# Side-chain swaps in a minibinder for a bacterial cupin

The target was a bacterial cupin type-2 domain-containing protein.

Target sequence: MFIFHKETTLEDLGNGVTRRILAHDGKMMAVEVNFEQGAIGPMHNHPHEQLTYVLSGEFEFTIGEEKHVVRAGDTLYKRPNIMHGCVCLKPGTLLDTFTPVREDFLKA

Starting binder: GLTGAERQAEFNEMMFRSNLMQLETMMKLVADLEPKGKKRTLGFAKAYIKMISKIKVDNPELLRRFKKAKADYKKAKAAYAVEMAARRARR

Modelled complex:
């Protein structure tokens, strides 16, 4: 399965955040998330295991009780149900990978 | 192991600390944002202050940090109002 970026749909989530659902099949999902400076990924949790790769920009992530600034090339691991969120310090893009699929993203 | 009450207290402290860390970052960043970004971030900060205030903790360090973050919010909100008034006067 090939997913070409220009064929994906950019969804405006509001408050300085946009999203593209990329590849999803079987047990895995890839999602692009774009942030303006100062935009917030609110603290939340979910049962899905998640990797995040920073494609560009600069973010301060909180994962559980740890807080670190991350930049392009950095990778984050979020175990199931761990509280996590971020603040965008410099505009950028995250690649989020989930297992299992975030079915909640596939419903309007 | 922990009792039910002890487990709840640990969860409350984790929730308080995690959300406070985001609020503190918002307060450090807000001065450097464009006006639209300042308005958006101050809106989040207000919502966070309301949410955090409902979480009961007995950790003095966290309570002191929360008090400081609330004071920082009030200053940032006042500074934003002055900035917007000055921009309107220059129109």

All structures and binding changes here were computed, and none was confirmed by measurement.

## Helix 1 and the target's strands

Trial 1 made two swaps in the binder's first helix, S18K and L29F. Ser18 had rested against the target's Met43, and Leu29 against its Leu89. The pair was predicted to stabilize the complex greatly, and this design became the parent sequence. Lys18 added the target's Met83, while Phe29 spread across its Glu60, Val69 and Leu89. The binder's Lys28 also gained a salt bridge to Glu60. The broad ring plausibly covered more strand surface, though this trial could not separate the swaps.

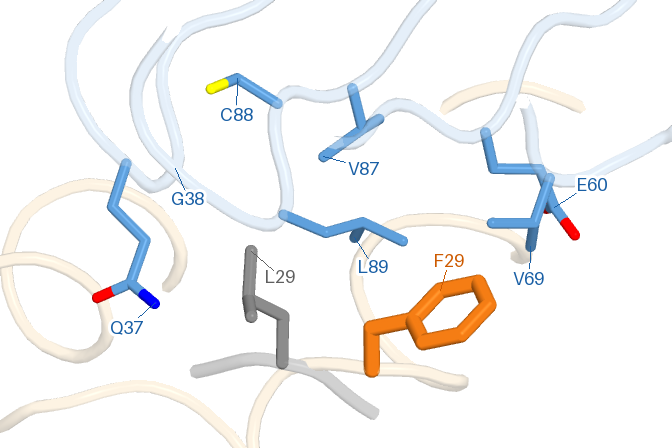
L29F near the target's Glu60, Val69 and Leu89, with the old side chain gray, the new one orange and target residues blue. The close-ups each come from a single predicted structure, whose polar contacts are dashed; the description keeps to bonds found in a majority of the models.

Trial 2 combined Q22H, K28D and E34A. Gln22 had hydrogen-bonded to the target's backbone at Gly41 and Cys86, Lys28 had paired with its Glu60, and Glu34, in the binder's loop, had made a backbone hydrogen bond to its Gln37. The prediction was far worse than for the parent sequence. His22 found new partners, including the target's Thr62 and Val87, but Asp28 and Ala34 made no lasting contact. Replacing a salt bridge with a like charge near Glu60 was one likely cost.

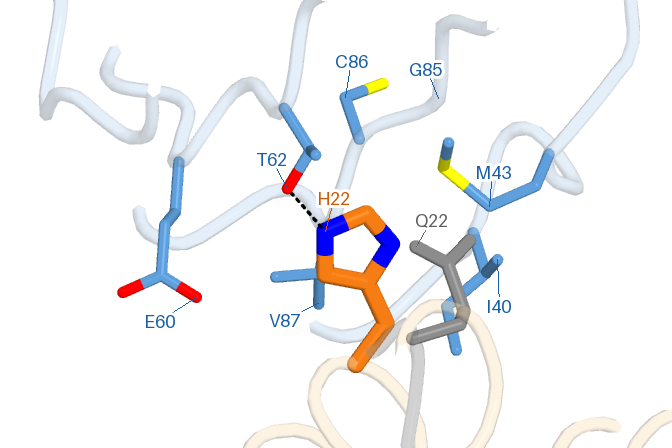
Q22H among the target's Ile40, Thr62, Cys86 and Val87.

Trial 3 tested F29M, replacing the ring that lay over the target's Glu60, Val69 and Leu89. On its own, this swap appeared to disfavor predicted binding heavily. The binder could no longer be placed reliably. Methionine is hydrophobic too, so this patch probably rewarded shape and rigidity as well as greasiness.

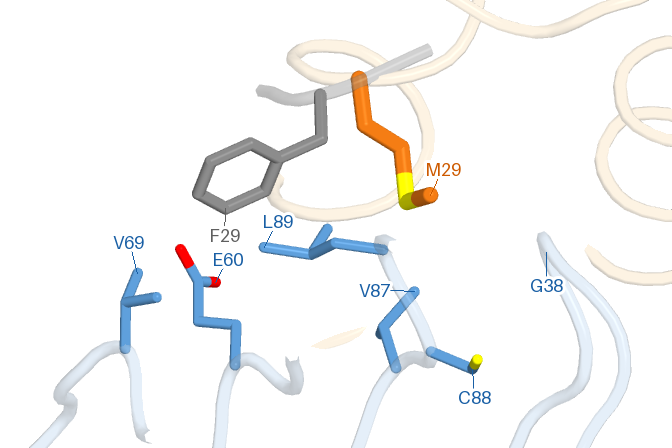
F29M beside the target's Glu60, Val69 and Leu89.

## The loop and its flanking helices

Trial 4 paired E34M with R40I. Glu34 had bonded to the target's Gln37, while Arg40, on helix 2, had formed a salt bridge with its Glu36 and a hydrogen bond to the Gln37 backbone. The variant was predicted to engage the target far less strongly than the parent sequence, and no dependable binding arrangement emerged. Isoleucine cannot supply arginine's charge or hydrogen bonds, which may have mattered, though Met34 could have contributed.

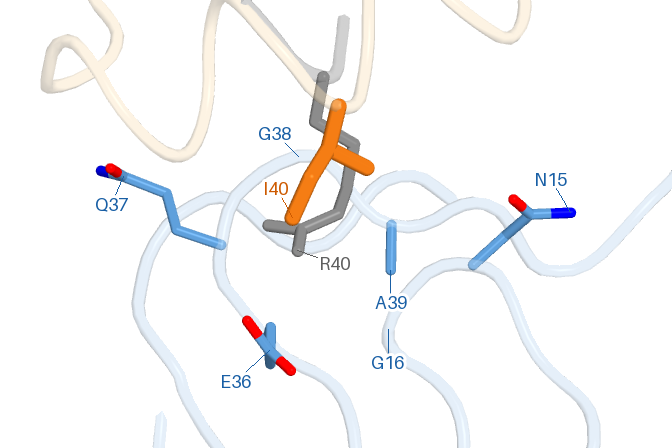
R40I near the target's Glu36, Gln37 and Gly38.

Trial 5 made only L33N, at a loop residue that had leaned on the target's Gln37. It was predicted to destabilize the complex severely, leaving the binder's position uncertain. That modest contact hardly explained so large a loss. Perhaps a nonpolar side chain also helped hold the loop in shape.

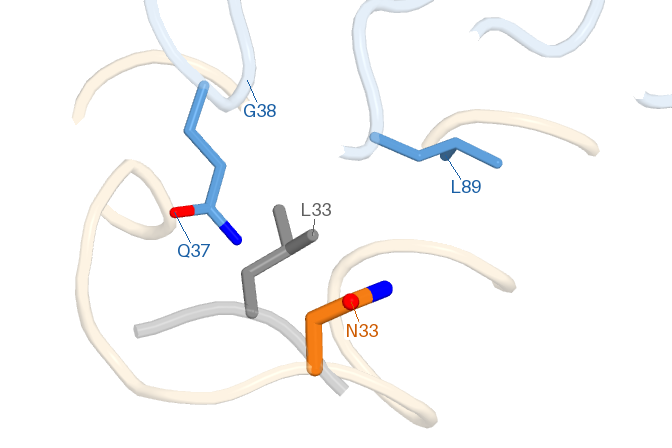
L33N beside the target's Gln37, Gly38 and Leu89.

Trial 6 brought together Q22L, E24D and L33F. Gln22 had bonded to the target's backbone, Glu24 had only grazed its Lys67, and Leu33 had met its Gln37. The computed result was about equivalent, so the parent sequence stayed. Leu22 sat against the target's Pro42, Met43 and Cys86, Phe33 extended to its Gly38 and Leu89, and Asp24 remained peripheral. Added nonpolar contact may have offset the lost hydrogen bonds.

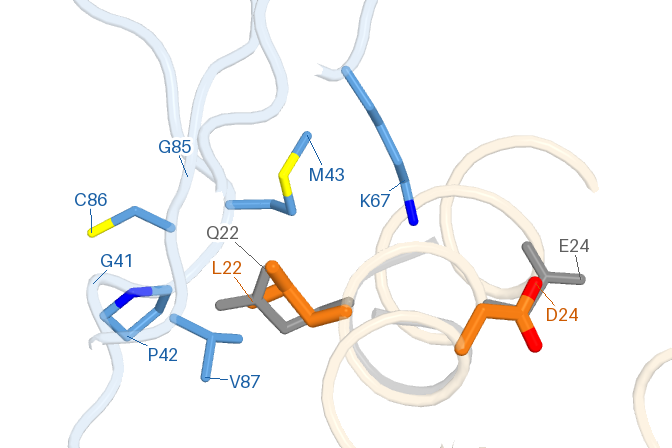
Q22L and E24D with the target's Pro42, Met43, Lys67 and Cys86.

Trial 7 combined F29Y, E34D and Y48L. Phe29 had covered the target's Leu89 patch, Glu34 had bonded to its Gln37, and Tyr48, on helix 2, had rested on its Ile40. Together, the swaps appeared highly unfavorable for predicted binding. The model gave no trustworthy complex. Burying a hydroxyl at 29 or losing the ring at 48 could each have hurt, but neither was isolated.

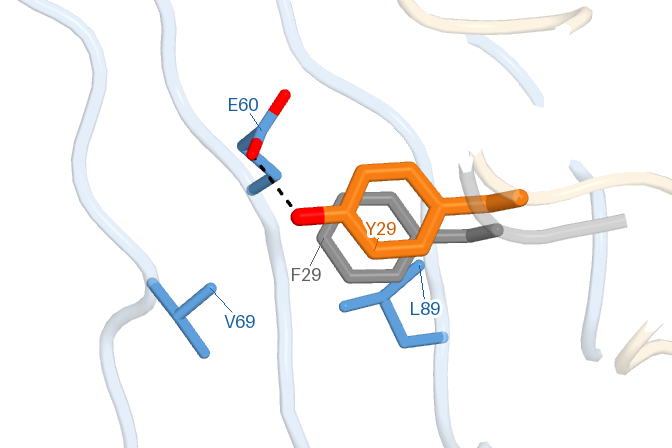
F29Y by the target's Glu60, Val69 and Leu89.

Trial 8 made L33Q and F44M. Leu33 had touched the target's Gln37, and Phe44, on helix 2, had spanned its Asn15, Ala39 and Ile40. This variant was expected to bind less strongly than the parent sequence. Gln33 kept its contact, but Met44 reached only Ile40. Reduced coverage at 44, a more polar loop, or both could have been responsible.

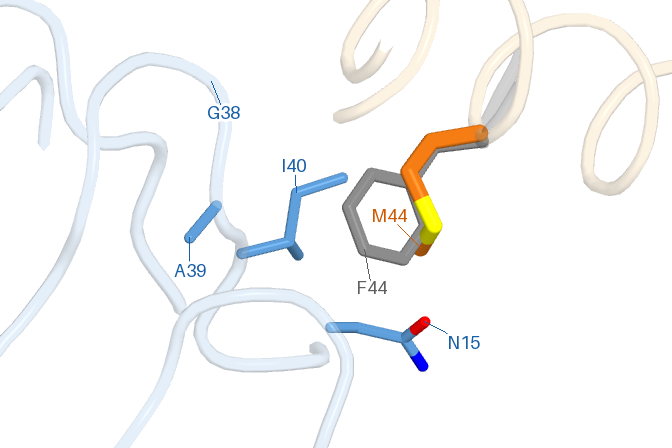
F44M near the target's Asn15, Ala39 and Ile40.

Trial 9 tried E34Y, T41S and F44H. Glu34 had bonded to the target's Gln37, Thr41 had brushed its Gly38, and Phe44 had lain across its Asn15, Ala39 and Ile40. The set was predicted to destabilize the complex sharply. With no reliable placement of the binder, there were no new contacts to show which swap mattered.

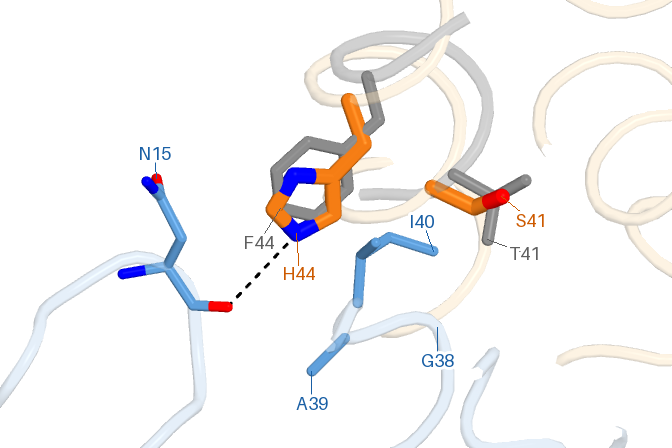
F44H and T41S alongside the target's Asn15, Gly38, Ala39 and Ile40.

Trial 10 paired L33A with R40W. Both old residues had contacted the target's Gln37, and Arg40 had also bridged to its Glu36. The prediction came out far worse than for the parent sequence, again without a credible docked structure. Alanine offered little surface, and tryptophan was probably a poor substitute for a flexible, charged hydrogen-bond donor.

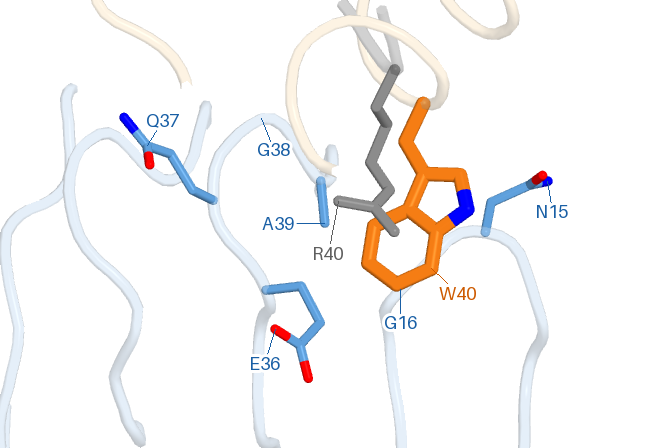
R40W near the target's Asn15, Glu36 and Gln37.

## The early turns of helix 1

Trial 11 made K18S, restoring the starting residue where lysine had touched the target's Met43 and Met83. Taken alone, it appeared to favor predicted binding, and this became the parent sequence. Ser18 kept the Met83 contact, while the binder's Met15 and Arg17 regained contact with the target's Met83 and Glu65, respectively. A small side chain probably let the helix settle better against the methionines. With only L29F now separating this design from the start, the first trial's gain could be credited to Phe29.

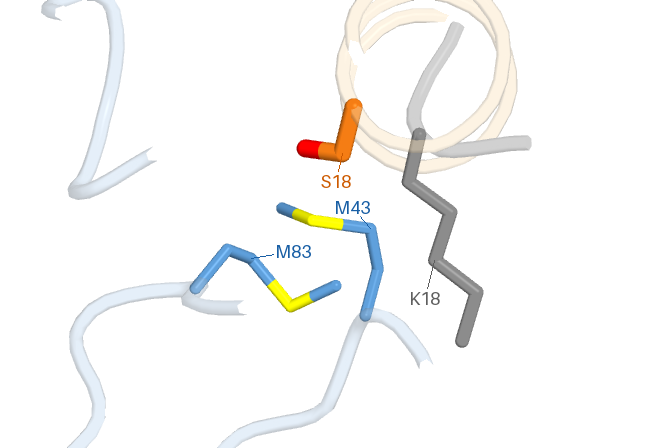
K18S beside the target's Met43 and Met83.

Trial 12 combined M21V and E34K. Met21 had stretched across the target's Thr62, Glu65 and Lys67, and Glu34 had bonded to its Gln37. The variant was modelled as engaging the target much less strongly than the parent sequence. Lys34 preserved the backbone bond, but Val21 only skimmed Thr62 and Lys67, and the binder's Met14 and Met15 lost the target's Met83. Valine's short reach seemed the likelier cause, although the charge reversal was not ruled out.

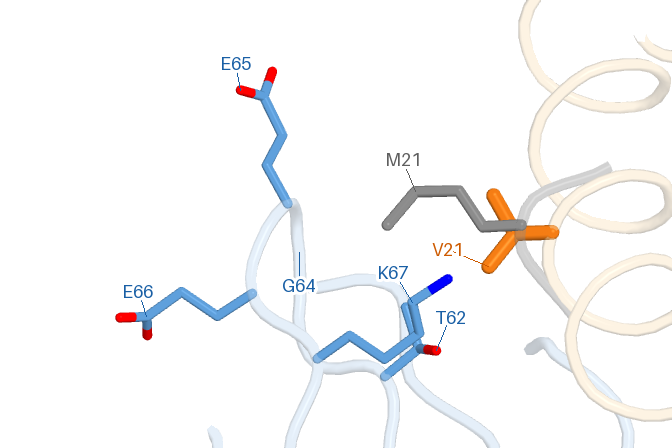
M21V facing the target's Thr62, Glu65 and Lys67.

## Both helices along the target's Gly38 to Met43 stretch

Trial 13 made Q22L, L33F and F44N. Gln22 had bonded to the target's backbone at Gly41, Met43 and Cys86, Leu33 had touched its Gln37, and Phe44 had covered its Asn15, Ala39 and Ile40. The combination was predicted to stabilize the complex, and all three swaps entered the parent sequence.

Leu22 nestled among the target's Ile40, Met43, Gly85, Cys86 and Val87, and Phe33 reached its Gly38 and Leu89. Asn44 hydrogen-bonded to the target's Asn15 and Gly38 backbone, and the binder's Arg40 also bonded to Asn15. Since Q22L and L33F had brought no gain in trial 6, this polar network was an attractive explanation. However, that design also differed at positions 18 and 24, so Asn44 could not take sole credit.

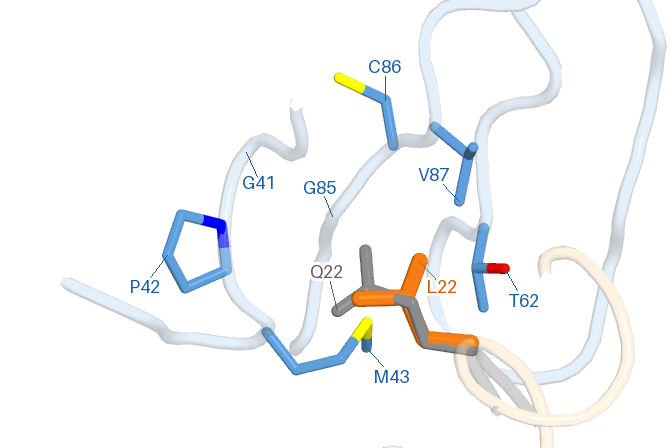
Q22L among the target's Met43, Gly85, Cys86 and Val87.

Trial 14 paired L22I with R40Y. Leu22 had filled the patch between the target's Ile40 and Val87, and Arg40 had hydrogen-bonded to its Asn15 and Gln37. The computed outcome was worse than the parent sequence. Ile22 lost Ile40 and Val87, Tyr40 touched the target's Asn15 and Gly38 without hydrogen bonds, and the binder's Asn44 lost its bond to Asn15. Both nonpolar fit and the polar network probably suffered.

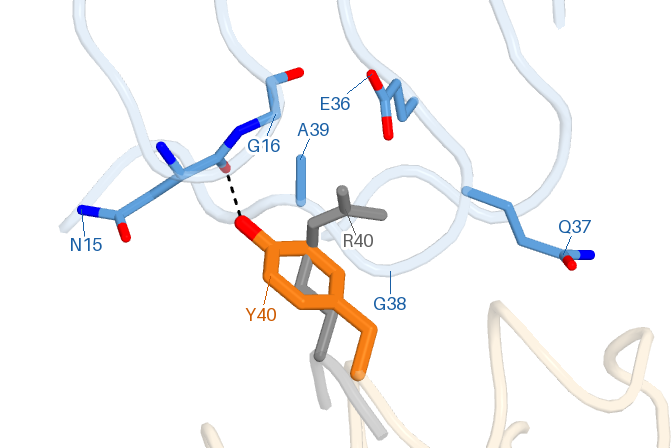
R40Y beside the target's Asn15, Gln37 and Gly38.

Trial 15 made R17Y and T25A in helix 1. Arg17 had formed a salt bridge with the target's Glu65, while Thr25 had hydrogen-bonded to its Glu60 and Lys67 and touched its Val87. As a pair, they appeared very unfavorable for predicted binding. Tyr17 still met Glu65 but could not pair with its charge, and Ala25 made only faint contact. Either loss of polar anchoring could have driven the drop.

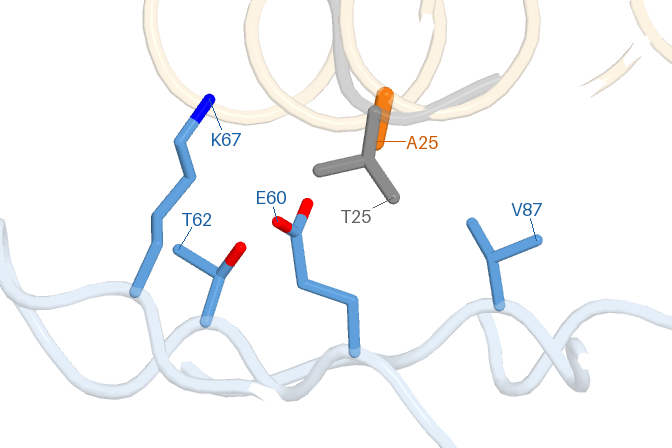
T25A near the target's Glu60, Lys67 and Val87.

Trial 16 tested T41S, where threonine had only brushed the target's Gly38. The variant was predicted to bind about as strongly as the parent sequence, which was retained. Ser41 was equally marginal, suggesting that the methyl group contributed little.

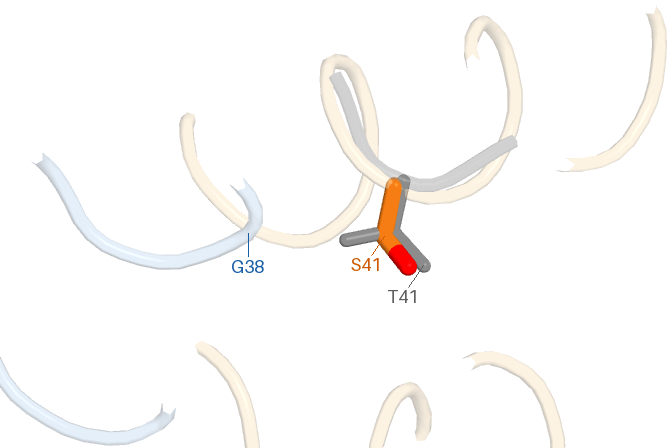
T41S beside the target's Gly38.

## What the target asks of a binder

The best design came from trial 13. It carried Q22L, L29F, L33F and F44N, and its predicted binding was far better than the starting binder's.

Final binder: GLTGAERQAEFNEMMFRSNLMLLETMMKFVADFEPKGKKRTLGNAKAYIKMISKIKVDNPELLRRFKKAKADYKKAKAAYAVEMAARRARR

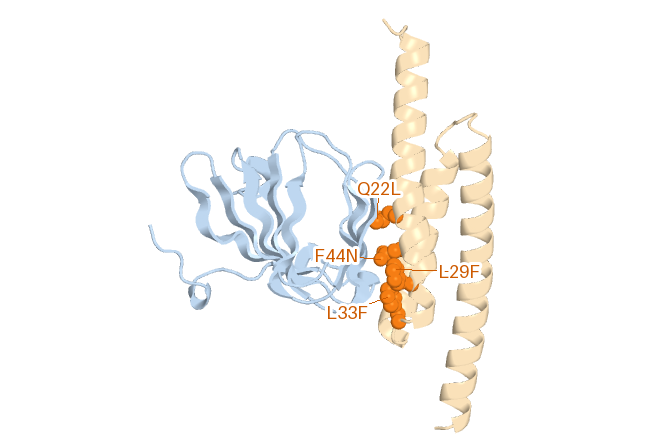
The whole final complex, with the target pale blue, the binder pale orange and side chains that differ from the start as orange spheres.

The predictions favored a nonpolar core with polar anchors around it. The clearest preferences were phenylalanine at binder position 29, over the target's Leu89, and serine rather than lysine at 18, near its Met83. With less certainty, because the swaps came in groups, they favored long Met21, Leu22 against the target's Ile40 and Val87, and a large hydrophobic residue at 33.

For anchors, the favored design used Arg17 against the target's Glu65, Thr25 and Lys28 against its Glu60, and Arg40 and Asn44 around its Asn15. Position 41 tolerated serine.

The predictions argued most directly against methionine at 29 and asparagine at 33. Designs that shortened 21 or 25, put an acid at 28, or replaced Arg17, Arg40 or Glu34 also fared poorly, although always alongside other swaps.